Fitting a minibinder to a strand of FliL

An exposed protein strand poses two chemical problems at once: its backbone offers hydrogen bonds in a fixed geometry, while its side chains present a patchwork of oily, polar and charged groups. The site here, on the flagellar protein FliL from Pirellulales, is such a strand, with an acidic patch nearby. Structures and outcomes alike are computed, so every verdict comes from a model's rating of the interface rather than a measurement.

The target sequence: MPDAEKLNAARWSSVVMALLTCALAGCYDTAALVKARQDSRDLATMEEVDLGSYRITLPHELGVATDRLIDFHVFGHVTRGDRQAIDDALRMRGAELRAKMLVEVRAMDPHTFEEAELGTLRKSIAEVINGTLGRQVVKHVGFFRFSFNTM

The starting 91-residue minibinder: MRIEFIIGDDGSAVVYFRFGGERALIVRIRLNNGPTLIFYMRRPDEESLEIFSQDVERFLKKNPDSDPKIQRILRAVLSFLKFLLFLFSSS

Structure prediction before any mutation:
Amino acid sequence: MPDAEKLNAARWSSVVMALLTCALAGCYDTAALVKARQDSRDLATMEEVDLGSYRITLPHELGVATDRLIDFHVFGHVTRGDRQAIDDALRMRGAELRAKMLVEVRAMDPHTFEEAELGTLRKSIAEVINGTLGRQVVKHVGFFRFSFNTM
Amino acid sequence: MRIEFIIGDDGSAVVYFRFGGERALIVRIRLNNGPTLIFYMRRPDEESLEIFSQDVERFLKKNPDSDPKIQRILRAVLSFLKFLLFLFSSS
Repeated sequence: MPDAEKLNAARWSSVVMALLTCALAGCYDTAALVKARQDSRDLATMEEVDLGSYRITLPHELGVATDRLIDFHVFGHVTRGDRQAIDDALRMRGAELRAKMLVEVRAMDPHTFEEAELGTLRKSIAEVINGTLGRQVVKHVGFFRFSFNTM
Repeated sequence: MRIEFIIGDDGSAVVYFRFGGERALIVRIRLNNGPTLIFYMRRPDEESLEIFSQDVERFLKKNPDSDPKIQRILRAVLSFLKFLLFLFSSS
């Protein structure tokens, strides 16, 4: 009769419940603290700048029956020292930047917009802005939203 | 809140929903050599949810003969997006 083993199983269940309780109590704080520390150091000199929204219809690809549409709202990371330069460029040269962006995006290979990290698009956006300014102002590009559809 | 759907190796829909700061991939649909629907938002907001809801509706309307499994997934996604829009409109 395994009655002694049932008693051991009850003790094992208590140990498992205690371990689960400790794990639940402890795991959230460590990950949050590490991320918060890294985020603080990474962003100590960086500011997020809204670079605008774009809604672009791509040229038809051969054999595709419907228009292809890209919609994105993009931001860049710049140093605090460069913030005035990008703000001034967006204010005074916004139309030029927008025109160059539209030309560049419309010329891209459509597979660019299916990339998981959108690395080619993010790099190209930074290059359009930095090329117009004549120096490396935008360090990173990200999206508030992005959509791509071929309907 | 975190909601994740199953990813198919052949281009099935992938849906992530995150609150609390990380980017969310909402939907990625590829039909073999056919229409593509991809959208993403860093944080849900009313404008983004409206745009994505309209895109899903158009996709369903223009692709009535698509895979029934994909249609069921997209209708579930649409229902969820409209629910989120209702919550944002109520607050």

Initially, the binder's fourth strand and adjoining loop pair with the backbone of target F144, F146, F148 and T150, while its first helix touches side chains of the same stretch. Each candidate is made from, and compared with, the best design so far, called the incumbent.

What does F39W+E47G+F59Y do? It scores far below the starting design, and the model cannot place it reliably. Glycine removes binder E47's salt bridge to target R145 and may loosen the first helix. The other changes enlarge rings that rest on target S147 and M151, so any of the three could be responsible.

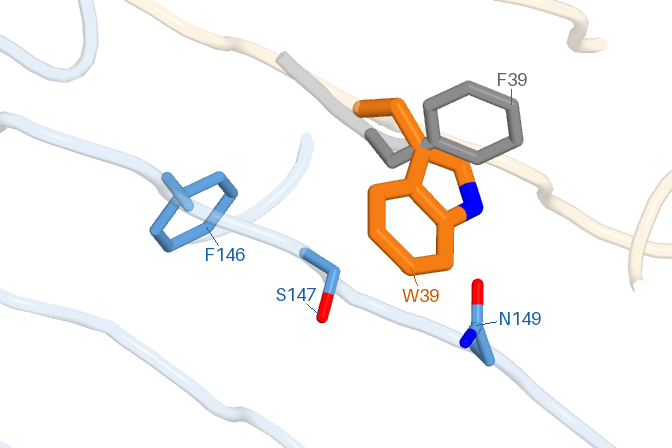
Binder change F39W, with the old side chain gray, the new one orange, and target F146, S147 and N149 blue. Only one of the repeated predictions is pictured each time, with dashes for its possible hydrogen bonds; the description keeps to bonds found in a majority of the models.

How does R28K+F39W+I51V fare? The calculation disfavors it. Tryptophan still lies against target S147, but the shorter valine only grazes target R145, where isoleucine packs. Binder position 28 stays at the fringe of the acidic patch. The binder shifts, and weaker helix packing may be part of the cost.

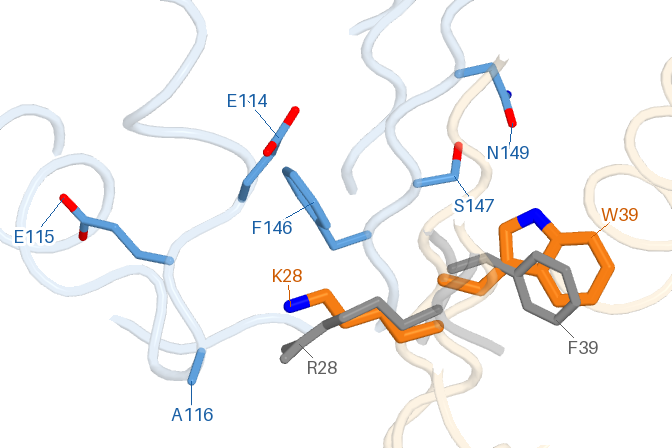
Binder changes R28K+F39W with target E114, E115, A116 and S147.

What about E22N+I38H? This pair is predicted to be harmful. Binder loop position 22 has no lasting target contact either way. On the fourth strand, histidine gains a hydrogen bond to target F113's backbone and touches L118, but gives up packing on E114 and F148. A polar ring may suit this spot less than an oily group.

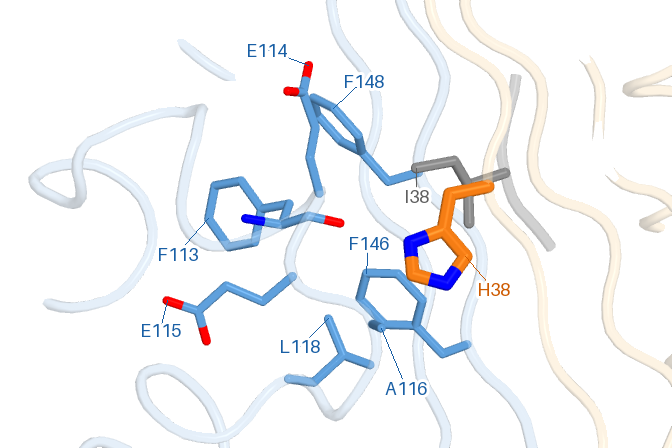
Binder change I38H among target F113, E114, L118, F146 and F148.

Where does R2F+I26R+P35N land? It scores above the starting design and becomes the incumbent. On the binder's third strand, R26 hydrogen-bonds to the backbone of target A116, something isoleucine's side chain cannot do. Binder position 2 makes no regular contact, and N35, like the proline, only brushes the target. The new bond is a plausible contributor, though the pose also moves and no change is isolated.

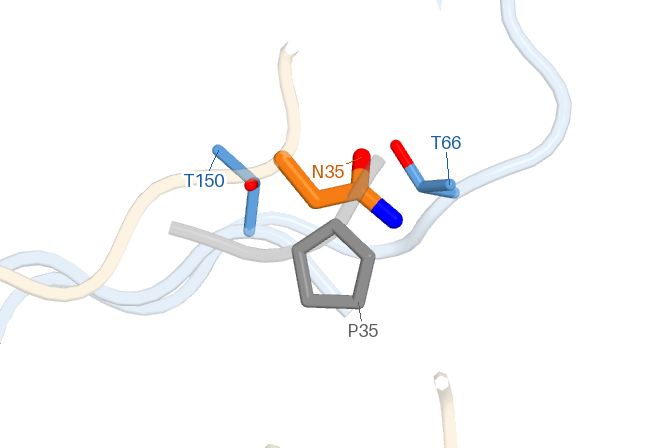
Binder change P35N near target T66 and T150, with the old binder overlaid on the new pose.

What comes of F17D+F59E+S79N? It is strongly disfavored, with no dependable complex predicted. In the incumbent, binder F17 lightly touches target L20 and A23, binder F59 skims target N149 and T150, and binder S79 has no steady partner. Such faint contacts explain little; swapping two aromatic rings for acids may disturb the binder's own fold.

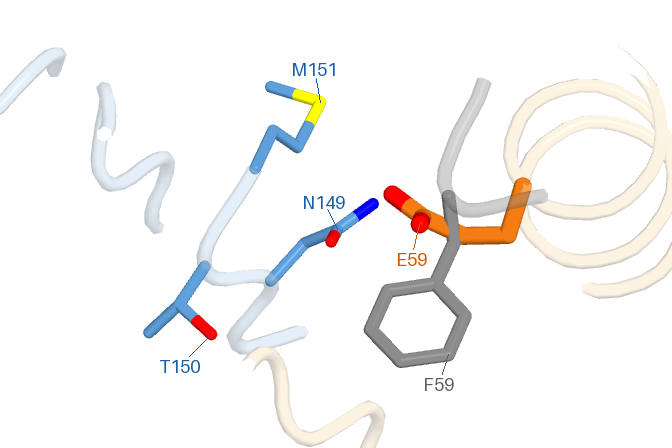
Binder change F59E, superimposed on the earlier pose beside target N149, T150 and M151.

How is T36K+I38F judged? It is predicted to be helpful, and both changes are carried forward. These fourth-strand positions keep their backbone bonds to target T150 and F148. Lysine adds packing and a salt bridge with target E114, while phenylalanine covers target E114 and F148 but loses F146. A positive charge beside the acid probably helps, although the two changes cannot be separated here.

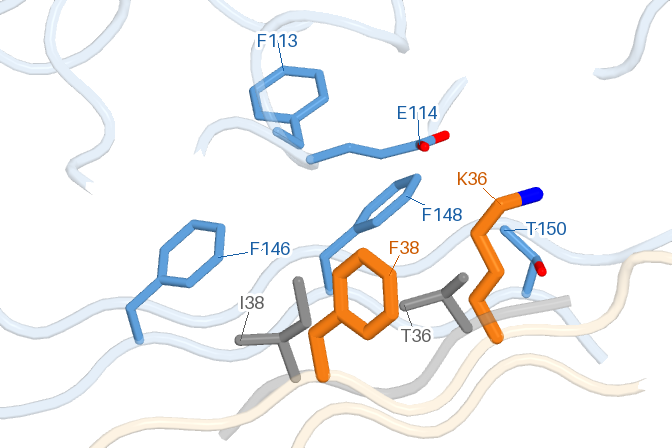
Binder changes T36K+I38F with target E114, F146, F148 and T150.

What happens with K36S+R42K+D55E? It falls far below the incumbent, and its placement is uncertain. Serine cannot keep the salt bridge to target E114. Binder loop residue R42 pairs with target E48 and lies against F75 and F144; lysine retains its charge but lacks its flat tip. Lengthening binder D55 may also upset a hydrogen bond to target N149.

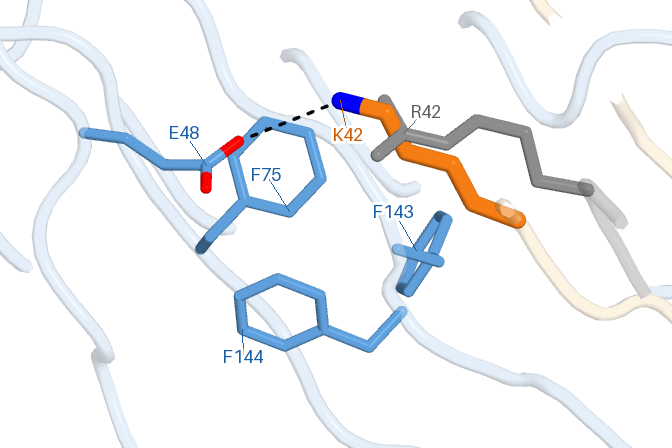
Binder change R42K beside target E48, F75, F143 and F144.

And A13L+N35D+R42I? The calculation strongly disfavors it and finds no convincing pose. Isoleucine cannot form a salt bridge with target E48, and aspartate puts a charge where binder N35 now rests on target T150 and M151. Binder A13 lies outside the interface, so any effect there is probably indirect.

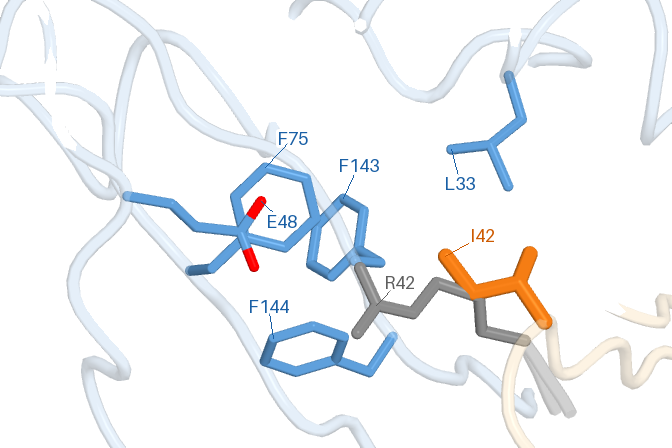
Binder change R42I with target E48, F75 and F144.

What is the effect of Y16F+N35V+K62E? It is predicted to be very harmful. Binder position 16 stays out of contact, while helix position 62 loses its packing on target M151. As the pose shifts, valine settles against target E114, and binder R30 and K36 both lose their salt bridges to that acid. New packing elsewhere apparently fails to compensate.

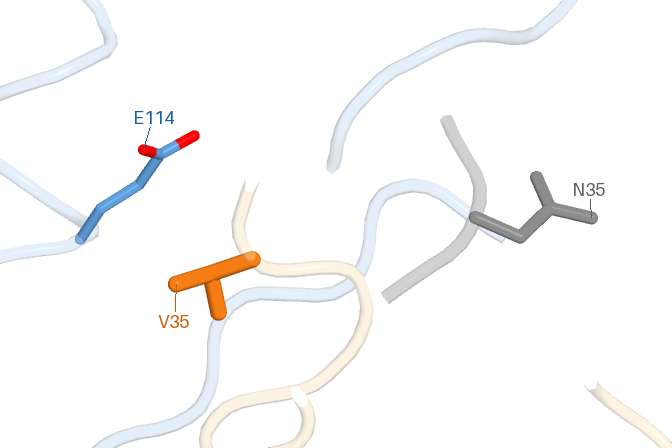
Binder change N35V by target E114, with the old binder overlaid on the new pose.

How does R28Q+Y40E compare? It scores far lower. Glutamine drops the hydrogen bond that binder R28 makes to target E114's backbone. Glutamate keeps position 40's strand pairing with target F146 but loses the ring contact with F143, which suggests that backbone pairing alone is not enough.

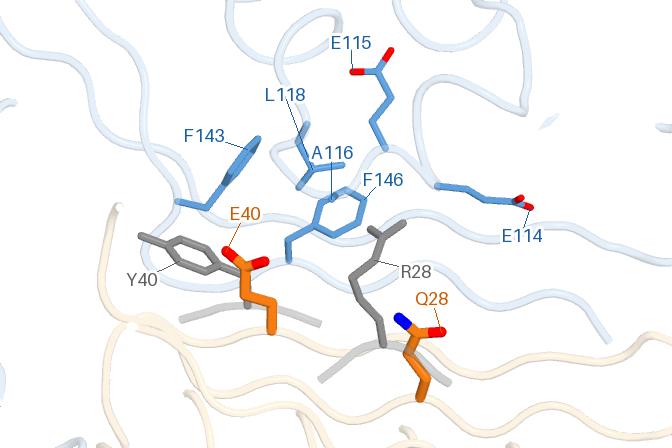
Binder changes R28Q+Y40E with target E114, F143 and F146.

What does Y16F+N35V+F38I bring? It is heavily disfavored, with no trustworthy arrangement of the two chains. Binder position 38, which covers target E114 and F148, returns to an isoleucine that earlier incumbents accommodate. The other two changes also appear in another poorly scoring candidate, so the reversion cannot take the blame alone.

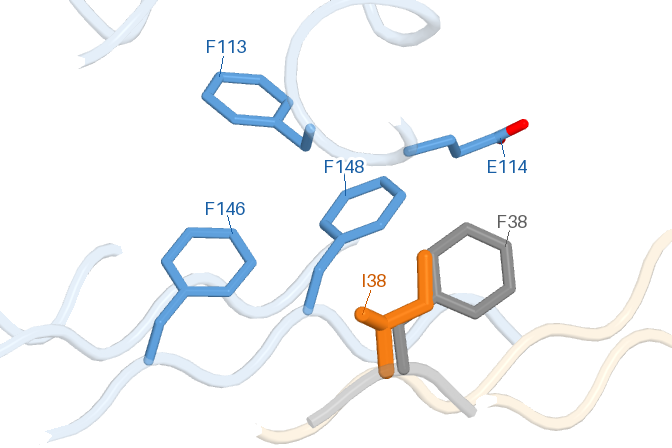
Binder change F38I among target F113, E114, F146 and F148.

Where does G20Y+I51T stand? It scores below the incumbent. Tyrosine gives a binder loop new packing on target D29 and A32, while threonine in the first helix loses a faint contact with target R145. The pose moves, but the contacts offer no clear explanation.

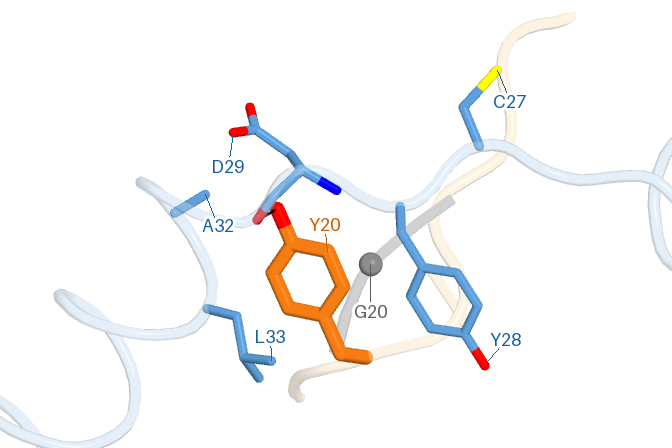
Binder change G20Y near target C27, D29 and A32.

What follows from K36P+F39K? The prediction is a large loss, with no reliable pose. Proline lacks both the charge that pairs with target E114 and an amide hydrogen for strand pairing, which may disrupt the link to target T150. Lysine puts a charge where a binder ring rests on target S147.

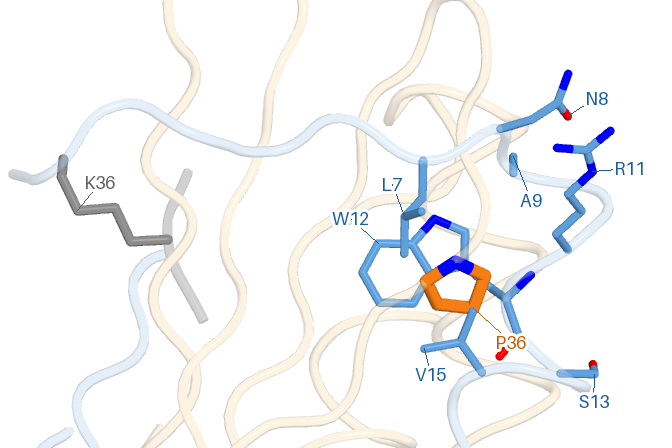
Binder change K36P, superimposed on the earlier pose, with target residues including N8, R11 and W12.

How about F5R+V14E+F39L? The calculation favors it, making it the incumbent. Leucine keeps the contact with target S147. On the binder's first two strands, position 5 gives up touching target V16 and position 14 remains unengaged. In the adjusted pose, binder F52 reaches target F146 and binder D55 hydrogen-bonds to target S147. A smaller oily residue at 39 may let the helix settle closer, but that change is not tested alone.

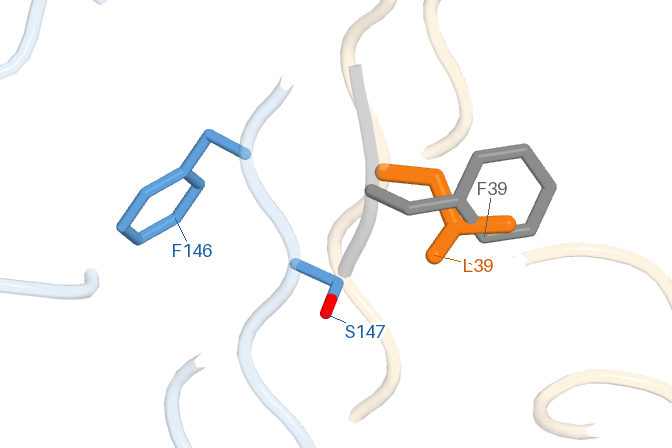
Binder change F39L beside target F146 and S147.

What is the verdict on L39N+Y40P+R58K? It scores far below the incumbent and cannot be placed with confidence. Proline removes the ring against target F143 and probably breaks backbone pairing with F146. Asparagine makes the group facing target S147 polar, while lysine retains a helix charge that sits near the similarly charged target R55.

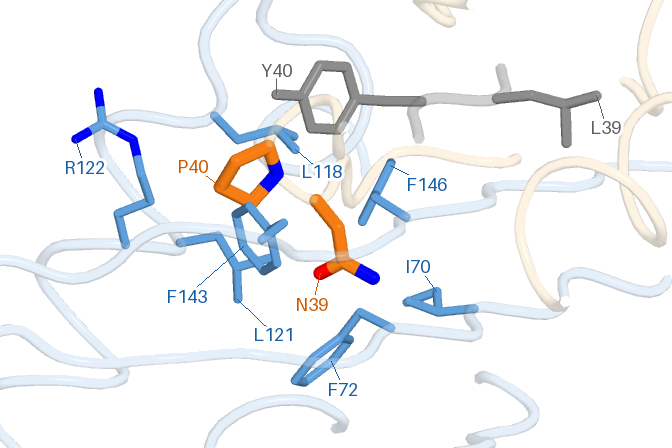
Binder changes L39N+Y40P, superimposed on the earlier pose, with target residues including F143 and F146.

How does L37K+R43S+F59M turn out? It is predicted to be harmful. Lysine only skims target N149, where leucine packs, and binder positions 43 and 59 lose their light contacts. The binder shifts, separating its L39 from target S147 and costing its E47 and S48 their interactions with target R145. The damage seems to spread beyond the changed residues.

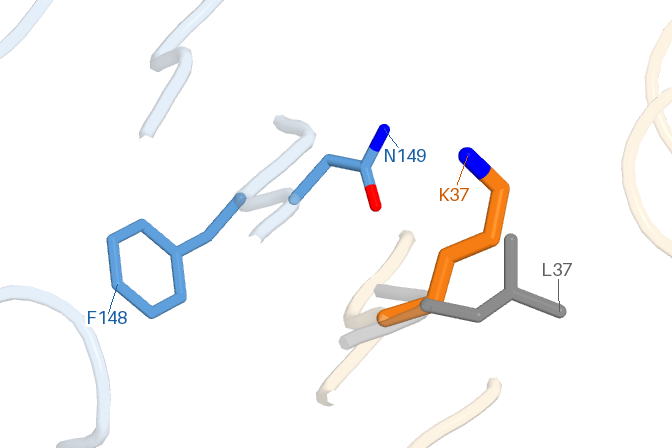
Binder change L37K near target F148 and N149, with the old binder overlaid on the new pose.

The best design overall carries R2F+F5R+V14E+I26R+P35N+T36K+I38F+F39L. It scores far above the start, and its interface is confidently predicted.

Its sequence: MFIERIIGDDGSAEVYFRFGGERALRVRIRLNNGNKLFLYMRRPDEESLEIFSQDVERFLKKNPDSDPKIQRILRAVLSFLKFLLFLFSSS

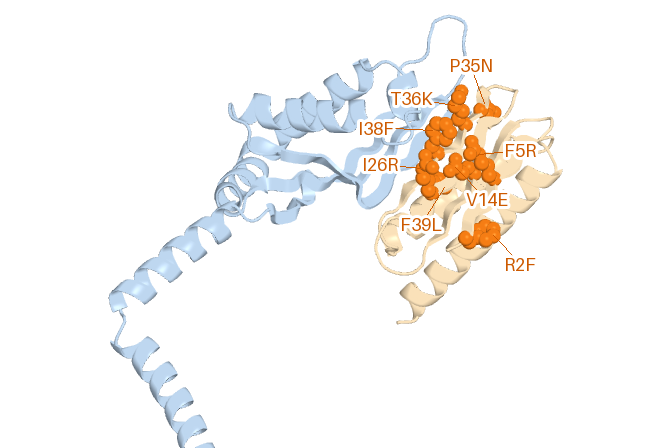
The final complex, with the target pale blue, the binder pale orange and side chains that differ from the start as orange spheres.

The predictions favor a binder whose positions 36, 38, 40 and 42 pair with the backbone of target T150, F148, F146 and F144. The preferred side chains there are lysine at 36 for target E114, a hydrophobic group such as phenylalanine at 38, an aromatic ring at 40 for target F143, and arginine at 42 for target E48 and its neighboring rings. Between them, leucines at 37 and 39 cover target N149 and S147.

Around that strand, the favored design meets target E114 with binder R28 and R30. Its first helix supplies an acid at 47 and oily groups at 51 and 52 for target R145, plus aspartate at 55 for target S147 and N149. Because the changes come in groups, the warnings are inferences: avoid proline in the pairing strand, polar replacements at binder positions 37 through 40, and changes that sacrifice the salt bridges to target E48, E114 or R145.